# Reshaping a minibinder against the AbiEi antitoxin

The surface we will look at lies on AbiEi, the antitoxin of a type IV toxin-antitoxin system from Pseudomonadota. It joins a helix near the start of the chain to several neighboring loops, mixing nonpolar side chains with charged ones. A 72-residue minibinder covered it with its second and third helices.

Target sequence: MTKLEAIRKLQALSRQGRTVFLLRDLQKIFPEDSPVALKAGLKRLIDEEILCRPVKGVYANIFSPKDSYLLERVVKAMRRGEYNYVSLESALSAYGIISQIPVDRLTVMTTGRGGEYPTPWGTIELTHTHRTILDILDATVETQSPLKQATPATAIRDLRRVGRNTHLMELKEE

Starting binder: SEEERRYAAAEVRIEELKAEIRAAETEAERRRLVDEIRELAKSVGMPESRRFNVLGSAALVLLQALEEAELN

This is the structural model for those sequences.
């Protein structure tokens, strides 16, 4: 693929709401390229900053909107097929329950493998949950984000279970 | 901060370069201007996330200009 062909295609995909891809998605998007040719082309696009690879195996489109929930879309791609929800510090901060920090950090509970993944837009922190799917559905709400969000009570319980930053709730003065 | 002022000054220049993309007569010149925007953002030390936003807007201007040229 040429650079201009890739730019036109990526813009068209962004208009359809497709801004984050796995390698297998890109193989279907650029089917004329062999796997080796595709990887070489993707490397050029990354070097020229038309694509970004925030984590291994996940690619972000240059045409991602600024308020697109980019990190949340990356998480969804990283754990495709799993249940993932924003919880812990990120959820508590969104509710205004804690005012700590900053954050270039997105905290997510997942039914998949946990891990910590730095990206240019912040660090993704995935924590494994043993909650059943039904418990997750009861414990979360839909938002404008691609990921569901824990209720305040669930975010607090998750934070206590992982055993960190609980002092932020005890030391917060009012 | 001095870093933020440097980025903001580069972004002003980048808006001028985007206008030049719209005004350019050839596809080759439009593409060269996009490359110039990329190099400018790198030269002032913009972080990658900020450069990505700037380049996305420049690429949209490029595509719009190419589409308008094809209609004529």
């Amino acid at each position: 693929m040429t650079k201009l062909e890739a730019i036109r295609k990526l813009q068209a995909l962004s208009r359809q709401g497709r801004t984050v891809f796995l390698l297998r998605d890109l193989q279907k998007i650029f089917p004329e390229d062999s796997p080796v040719a595709l990887k070489a082309g993707l490397k050029r696009l990354i070097d020229e900053e038309i694509l970004c690879r925030p984590v291994k195996g996940v690619y972000a489109n240059i045409f991602s909107p600024k308020d697109s929930y980019l990190l949340e879309r990356v998480v969804k791609a990283m754990r495709r097929g799993e249940y993932n929800y924003v919880s812990l510090e990120s959820a508590l901060s969104a509710y205004g329950i804690i005012s700590q920090i900053p954050v270039d950090r997105l905290t997510v509970m997942t039914t998949g493998r946990g891990g910590e993944y730095p990206t240019p837009w912040g660090t993704i922190e995935l924590t494994h949950t043993h909650r059943t799917i039904l418990d997750i559905l009861d414990a979360t709400v839909e938002t404008q984000s691609p990921l569901k969000q824990a209720t305040p009570a669930t975010a607090i319980r998750d934070l206590r279970r992982v055993g960190r930053n609980t002092h932020l709730m005890e030391l917060k003065e009012e | 901060s001095e870093e933020e002022r440097r980025y903001a000054a580069a972004e002003v220049r980048i808006e001028e370069l985007k206008a030049e993309i719209r005004a350019a007569e050839t596809e080759a010149e439009r593409r060269r201007l996009v490359d110039e925007i990329r190099e400018l953002a790198k030269s002032v030390g913009m972080p990658e996330s900020r450069r990505f936003n700037v380049l996305g807007s420049a690429a949209l201007v490029l595509l719009q200009a190419l589409e308008e040229a094809e209609l004529n």

Nothing here was measured: every structure and every effect is a prediction. Each design was made from the best one so far, which we will call the template, and was compared with it. Replacements always refer to the binder.

## L63G and L66V

We begin with L63G and L66V, which gave a far poorer predicted binder. In the template's third helix, L63 rested against target I7, R8 and Q11, and L66 against target L4. The variant could not be placed reliably. Both replacements removed nonpolar surface, and glycine tends to loosen a helix, so either could have contributed.

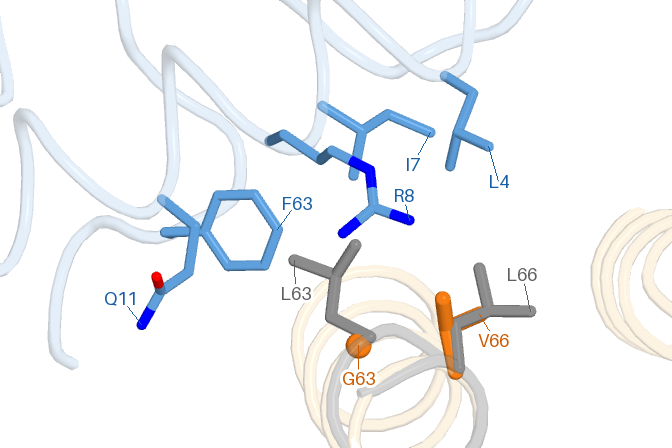
L63G and L66V are overlaid on the template's pose near target L4, I7, R8 and Q11, with old side chains gray, new ones orange and target residues blue. Dashes in these pictures mark polar contacts in a single prediction; the text goes by what most predictions agree on, which may be fewer bonds.

## K42N and S49W

Pairing K42N with S49W was strongly disfavored by the calculation. Binder K42 had only grazed target E49, while binder S49 lay against target W121. No dependable arrangement emerged for the variant, but tryptophan may have been too large for a space that held serine.

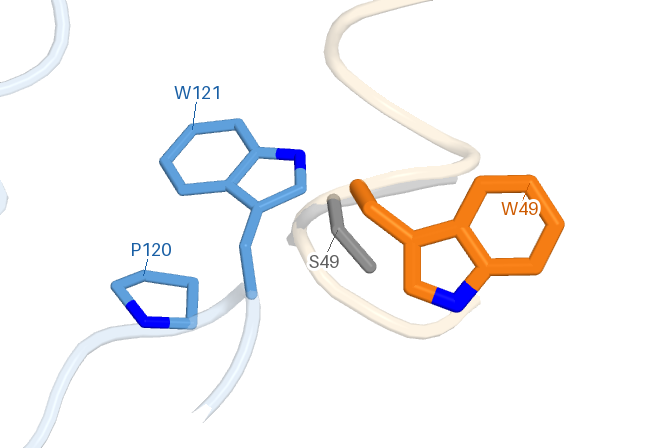
S49W is laid onto the template's pose beside target P120 and W121.

## K42N and L60V

With K42N and L60V, the design was predicted to bind far worse. Binder L60 had leaned on target Q11. Valine is shorter and less comfortable in a helix, which might have mattered, but the new complex was too uncertain to inspect, and K42N could equally have been responsible.

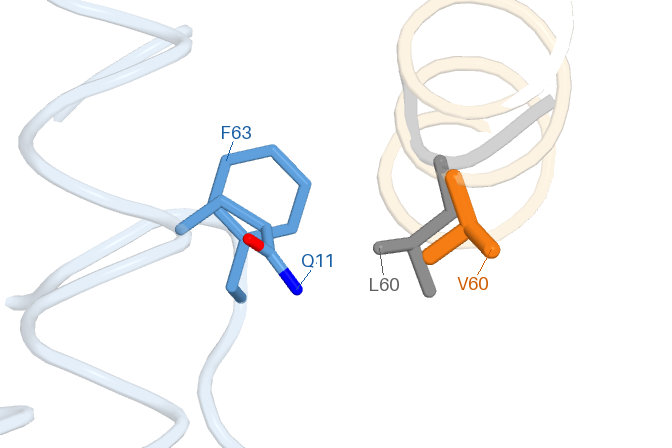
L60V is superimposed on the template's pose, with target Q11 and F63.

## E48R and N53S

The combination of E48R and N53S was far inferior by the score. Binder E48 had touched target P120 and sat near the like charge of target E49, while binder N53 met target K66. You might have expected arginine to turn repulsion into attraction. Yet the variant found no convincing position, and the old contacts do not explain why.

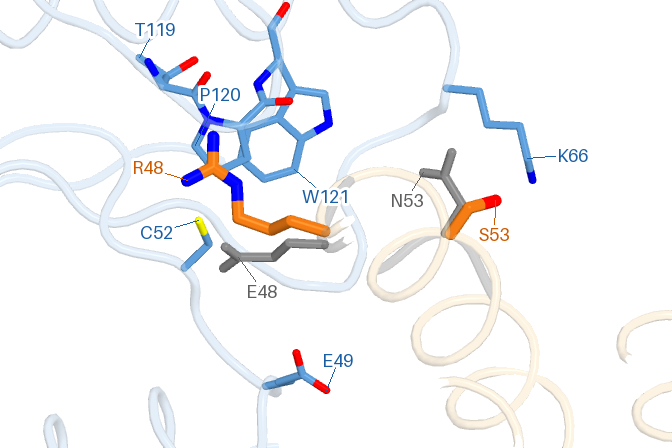
E48R and N53S appear on the template's pose among target E49, K66, P120 and W121.

## R51P and F52I

Introducing R51P with F52I was predicted to be very harmful. Binder R51 had formed a salt bridge with target E49, and binder F52 had nestled among target L51, C52, A60, N61, I62 and W121. The variant's placement was unresolved. Proline removes the charge and strains a helix, while isoleucine lacks the broad aromatic ring, so there were several plausible causes.

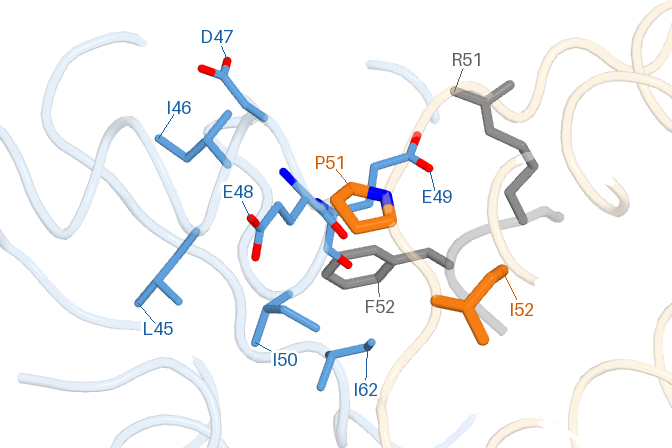
R51P and F52I are mapped onto the template's pose near target E48, E49, I50 and I62.

## E48I

E48I alone produced a far better predicted binder and became the template. Isoleucine kept the contact with target P120 without putting a negative charge beside target E49. Relief of that repulsion is a reasonable inference, although the arginine design cautions that removing the acid might not be enough. The gain came even as binder N53 drew away from target K66.

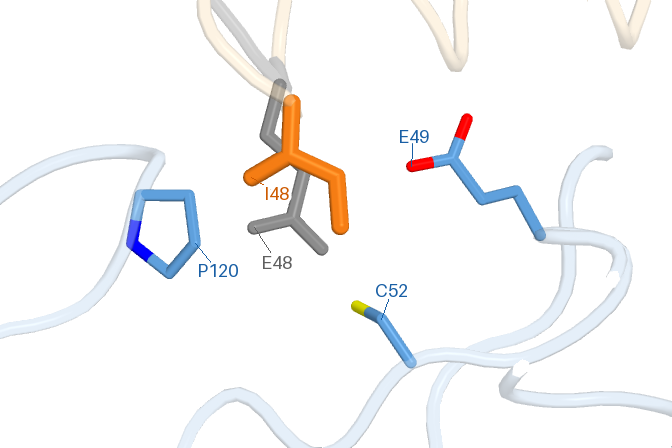
E48I is shown with target E49, C52 and P120.

## R51K and L62W

On this template, R51K with L62W was predicted to bind much worse. Binder R51 had paired with target E49, whereas binder L62 only brushed target L4. No trustworthy complex resulted. Lysine keeps the charge but not arginine's reach or hydrogen-bonding geometry; alternatively, the bulky tryptophan may have disturbed the fit.

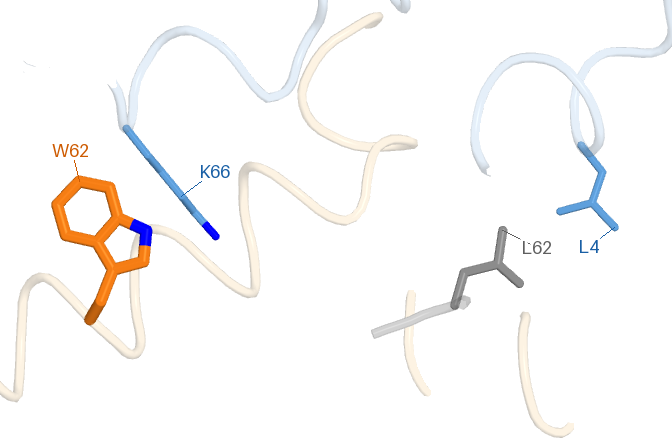
L62W is overlaid on the template's pose, with target L4 and K66 drawn.

## R31F

The single replacement R31F was heavily disfavored by the calculation. R31, in the binder's second helix, had made only glancing contact with target L4, and the variant's position was uncertain. So slight a contact does not account for so large a loss.

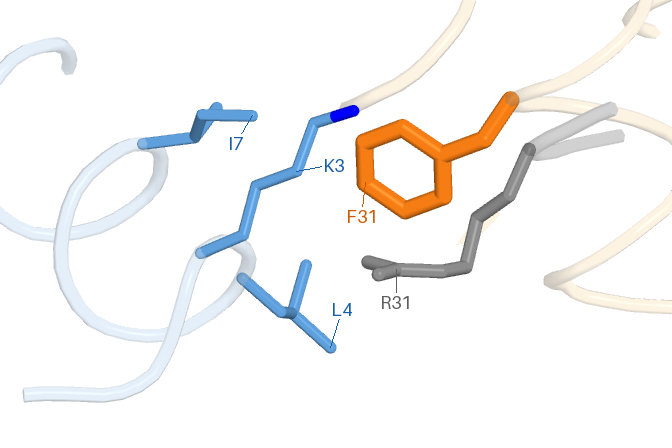
R31F is seen beside target K3, L4 and I7.

## G56W and L60V

G56W together with L60V made a much poorer predicted binder. Binder G56 had skimmed target I62 and F63, and binder L60 lay against target Q11 and F63. Tryptophan might have crowded that close approach, though there was no reliable structure to confirm it. L60V had now appeared in two poor designs, each time with another suspect.

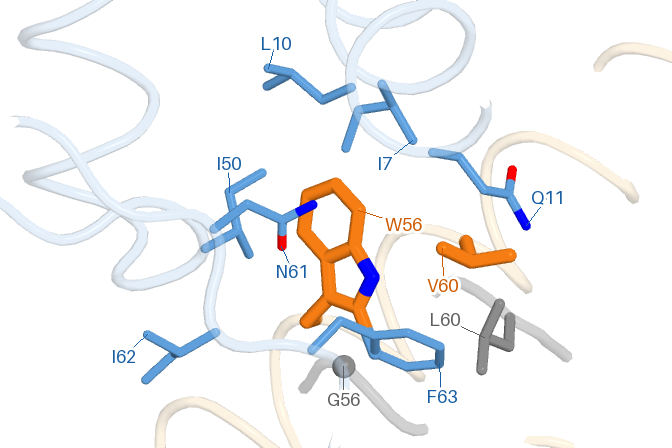
G56W and L60V are shown near target I7, Q11, I50, I62 and F63.

## R31F and S49A

R31F returned alongside S49A, and the pair was predicted to bind better. Both were carried forward. Binder F31 now spread across target K3, L4 and I7, where a ring can meet nonpolar side chains and the hydrocarbon stem of lysine. Binder A49 touched target W121, whereas serine had touched both P120 and W121.

Notice that only S49A separated this design from R31F alone, so alanine made the difference when F31 was present. Perhaps it steadied the helix or suited the nonpolar neighborhood. Whether F31 itself helped remained open.

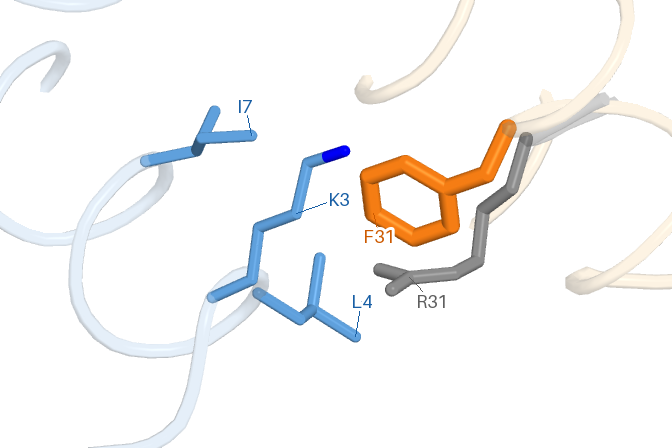
R31F appears with target K3, L4 and I7.

## R38Y and L66D

The design carrying R38Y and L66D was greatly inferior by the score. Binder R38 had hydrogen-bonded to the backbone of target E48 and lain against target E48 and E49. Tyrosine kept the E49 contact but bonded to the backbone of target D47. Binder D66 traded leucine's contact with target L4 for a salt bridge to target R8. Those new polar interactions apparently did not repay what was lost.

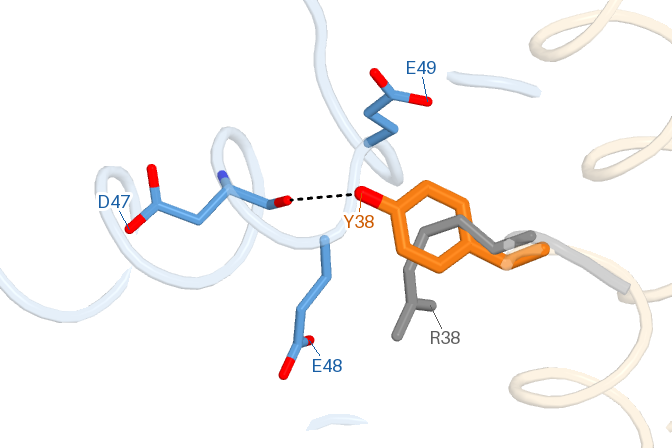
R38Y is drawn with target D47, E48 and E49.

## F52W and G56E

F52W with G56E was predicted to be harmless but no real improvement, so the template stayed. Binder W52 retained most of phenylalanine's neighbors, losing target L51 and reaching target S64 and L70. Binder E56 settled against target I62 and F63. In this pairing, then, there was room for a larger ring, and position 56 did not require glycine.

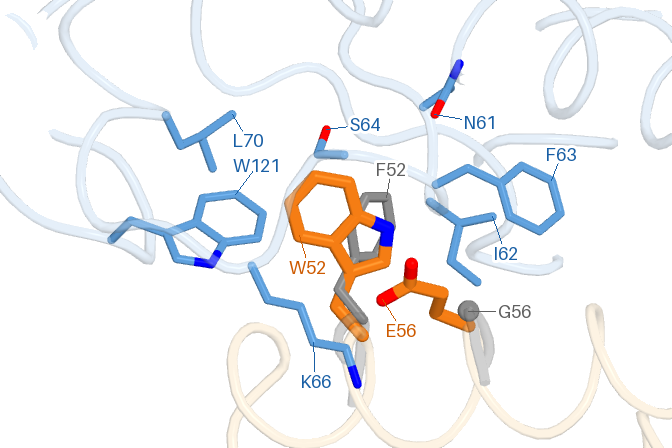
F52W and G56E are shown among target I62, F63, S64, L70 and W121.

## E27H and N53K

E27H and N53K left predicted binding about the same and were not kept. Binder position 27 lost its faint contact with target L4, and position 53 went from brushing target K66 to brushing target P65. Elsewhere, binder A49 gained target P120 and binder L55 gained target I62, while binder F31 lost target I7. Both replaced positions seemed peripheral.

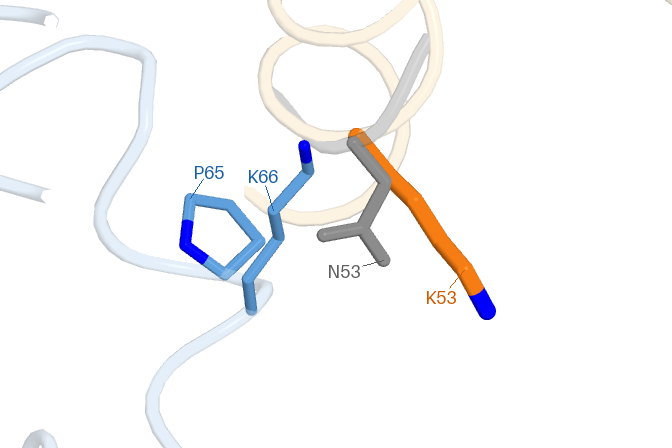
N53K is pictured beside target P65 and K66.

## E27I and R51N

The calculation strongly disfavored E27I with R51N. Binder E27 had scarcely reached target L4, but binder R51 had supplied the salt bridge to target E49, which a short, neutral asparagine cannot reproduce. The variant had no well-defined placement. Every replacement of R51 had accompanied a large loss, suggesting that it mattered, though none was made alone.

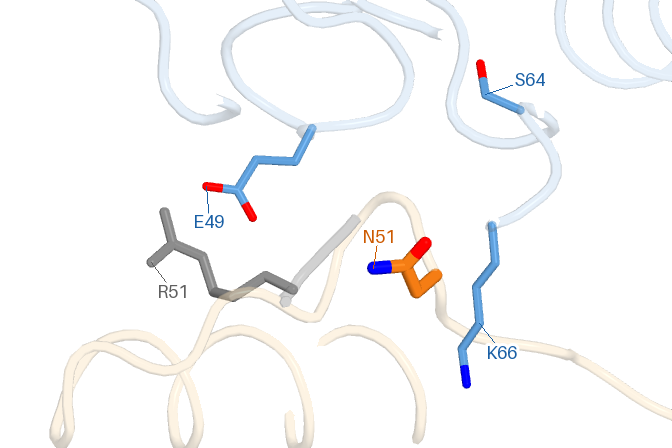
R51N is laid onto the template's pose with target E49, S64 and K66.

## E27D and L63K

Combining E27D and L63K gave a far poorer predicted binder. Binder D27 made no lasting target contact. Binder K63 still met target Q11 but lost leucine's contact with target I7; binder L60 also lost target Q11, although binder A59 gained target I62. Together with the earlier glycine design, this suggested that position 63 needed a substantial nonpolar side chain.

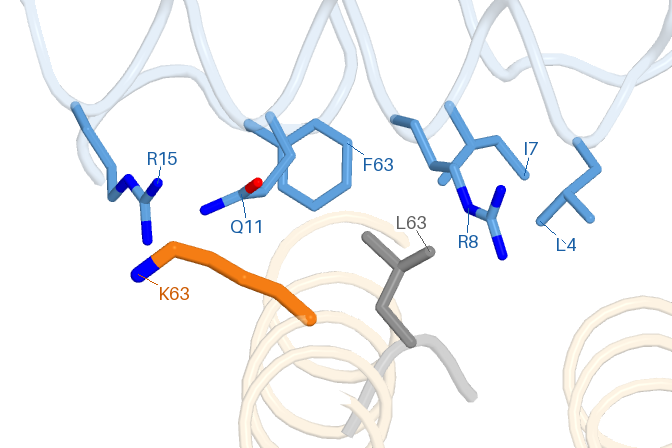
L63K is shown facing target L4, I7, R8 and Q11.

## I48E and A59Y

I48E, which restored the original glutamate, came with A59Y, and the design was superior by the score. It became the template. Binder A59 had touched only target F63. Tyrosine reached target I7, I50, I62 and F63 and hydrogen-bonded to the backbone of target E48, making use of both its ring and its hydroxyl.

The binder's own E48 stayed on target P120, with no close approach to the charge of target E49 evident this time. Binder D35 lost its salt bridge to target K3 and neared the like charge of target E48. Binder F52 exchanged target L51 for S64, and binder N53 regained target K66. The tyrosine offers a plausible explanation for the gain, but the two replacements were not separated on this template.

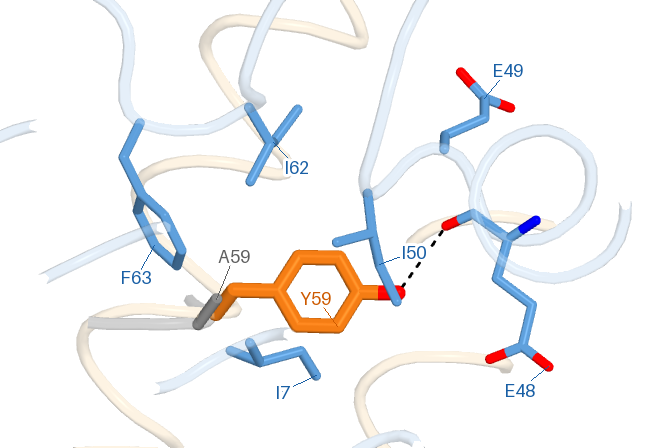
A59Y is shown among target I7, E48, I50, I62 and F63.

## N53D

N53D made no appreciable difference to predicted binding, and the template was retained. Asparagine had rested on target K66, whereas aspartate hardly reached it. An opposite charge nearby did not produce a salt bridge, and the weakened contact seemed to cost little.

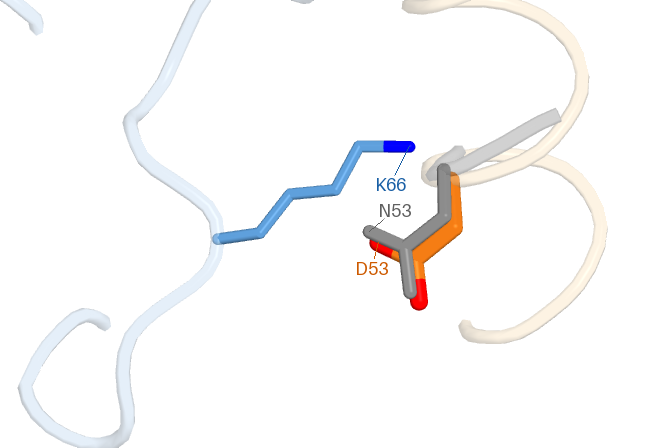
N53D appears next to target K66.

## E48F

With E48F, the design was predicted to bind worse and was set aside. Glutamate had touched target P120, and phenylalanine added target E49, C52 and W121. However, binder Y59 lost its backbone hydrogen bond, and binder F52 shifted from target S64 back to L51. The large ring may have nudged the helix out of a better fit. Isoleucine had helped here, but it was smaller and belonged to a template without Y59.

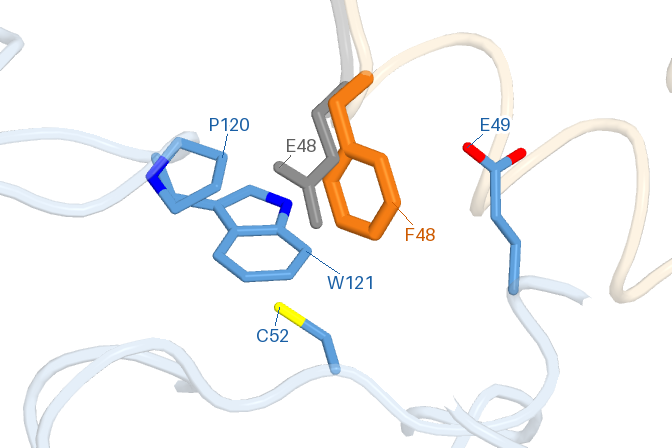
E48F is drawn with target E49, C52, P120 and W121.

## R31F, S49A and A59Y together

The best design overall came from the I48E and A59Y step. It differed from the start by R31F, S49A and A59Y, was a far better predicted binder, and had a confidently modelled interface.

Its sequence: SEEERRYAAAEVRIEELKAEIRAAETEAERFRLVDEIRELAKSVGMPEARRFNVLGSAYLVLLQALEEAELN

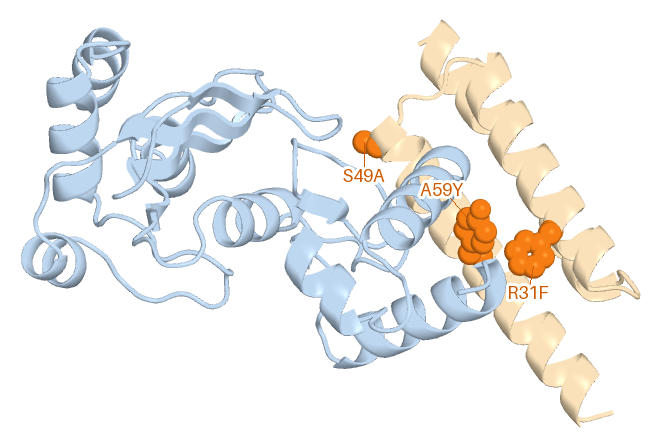
The whole complex shows the target in pale blue and the binder in pale orange, with side chains that differ from the start as orange spheres.

So what did this target want? The predictions favored an aromatic center on the binder's third helix. F52 lay among target C52, I62 and W121, where tryptophan was also tolerated, and Y59 covered target I7, I50, I62 and F63 while bonding to the backbone. Binder leucines 55, 60, 63 and 66 extended that nonpolar face. A small alanine at 49 suited target W121, and F31 was favored only in its company.

Around this center, the favored binder kept R51 paired with target E49, R38 bonded to the backbone of target E48, and E70 paired with target R8. Binder positions 27 and 53 appeared more forgiving, while the preference at 48 seemed to depend on the rest of the interface.

The warnings came mostly from paired replacements, so they are less certain residue by residue. The predictions disfavored binders that replaced R51, shortened or charged the leucines at 60, 63 or 66, or put tryptophan at 49, 56 or 62. They also disfavored phenylalanine at 48 alongside Y59, even though it touched more of the target.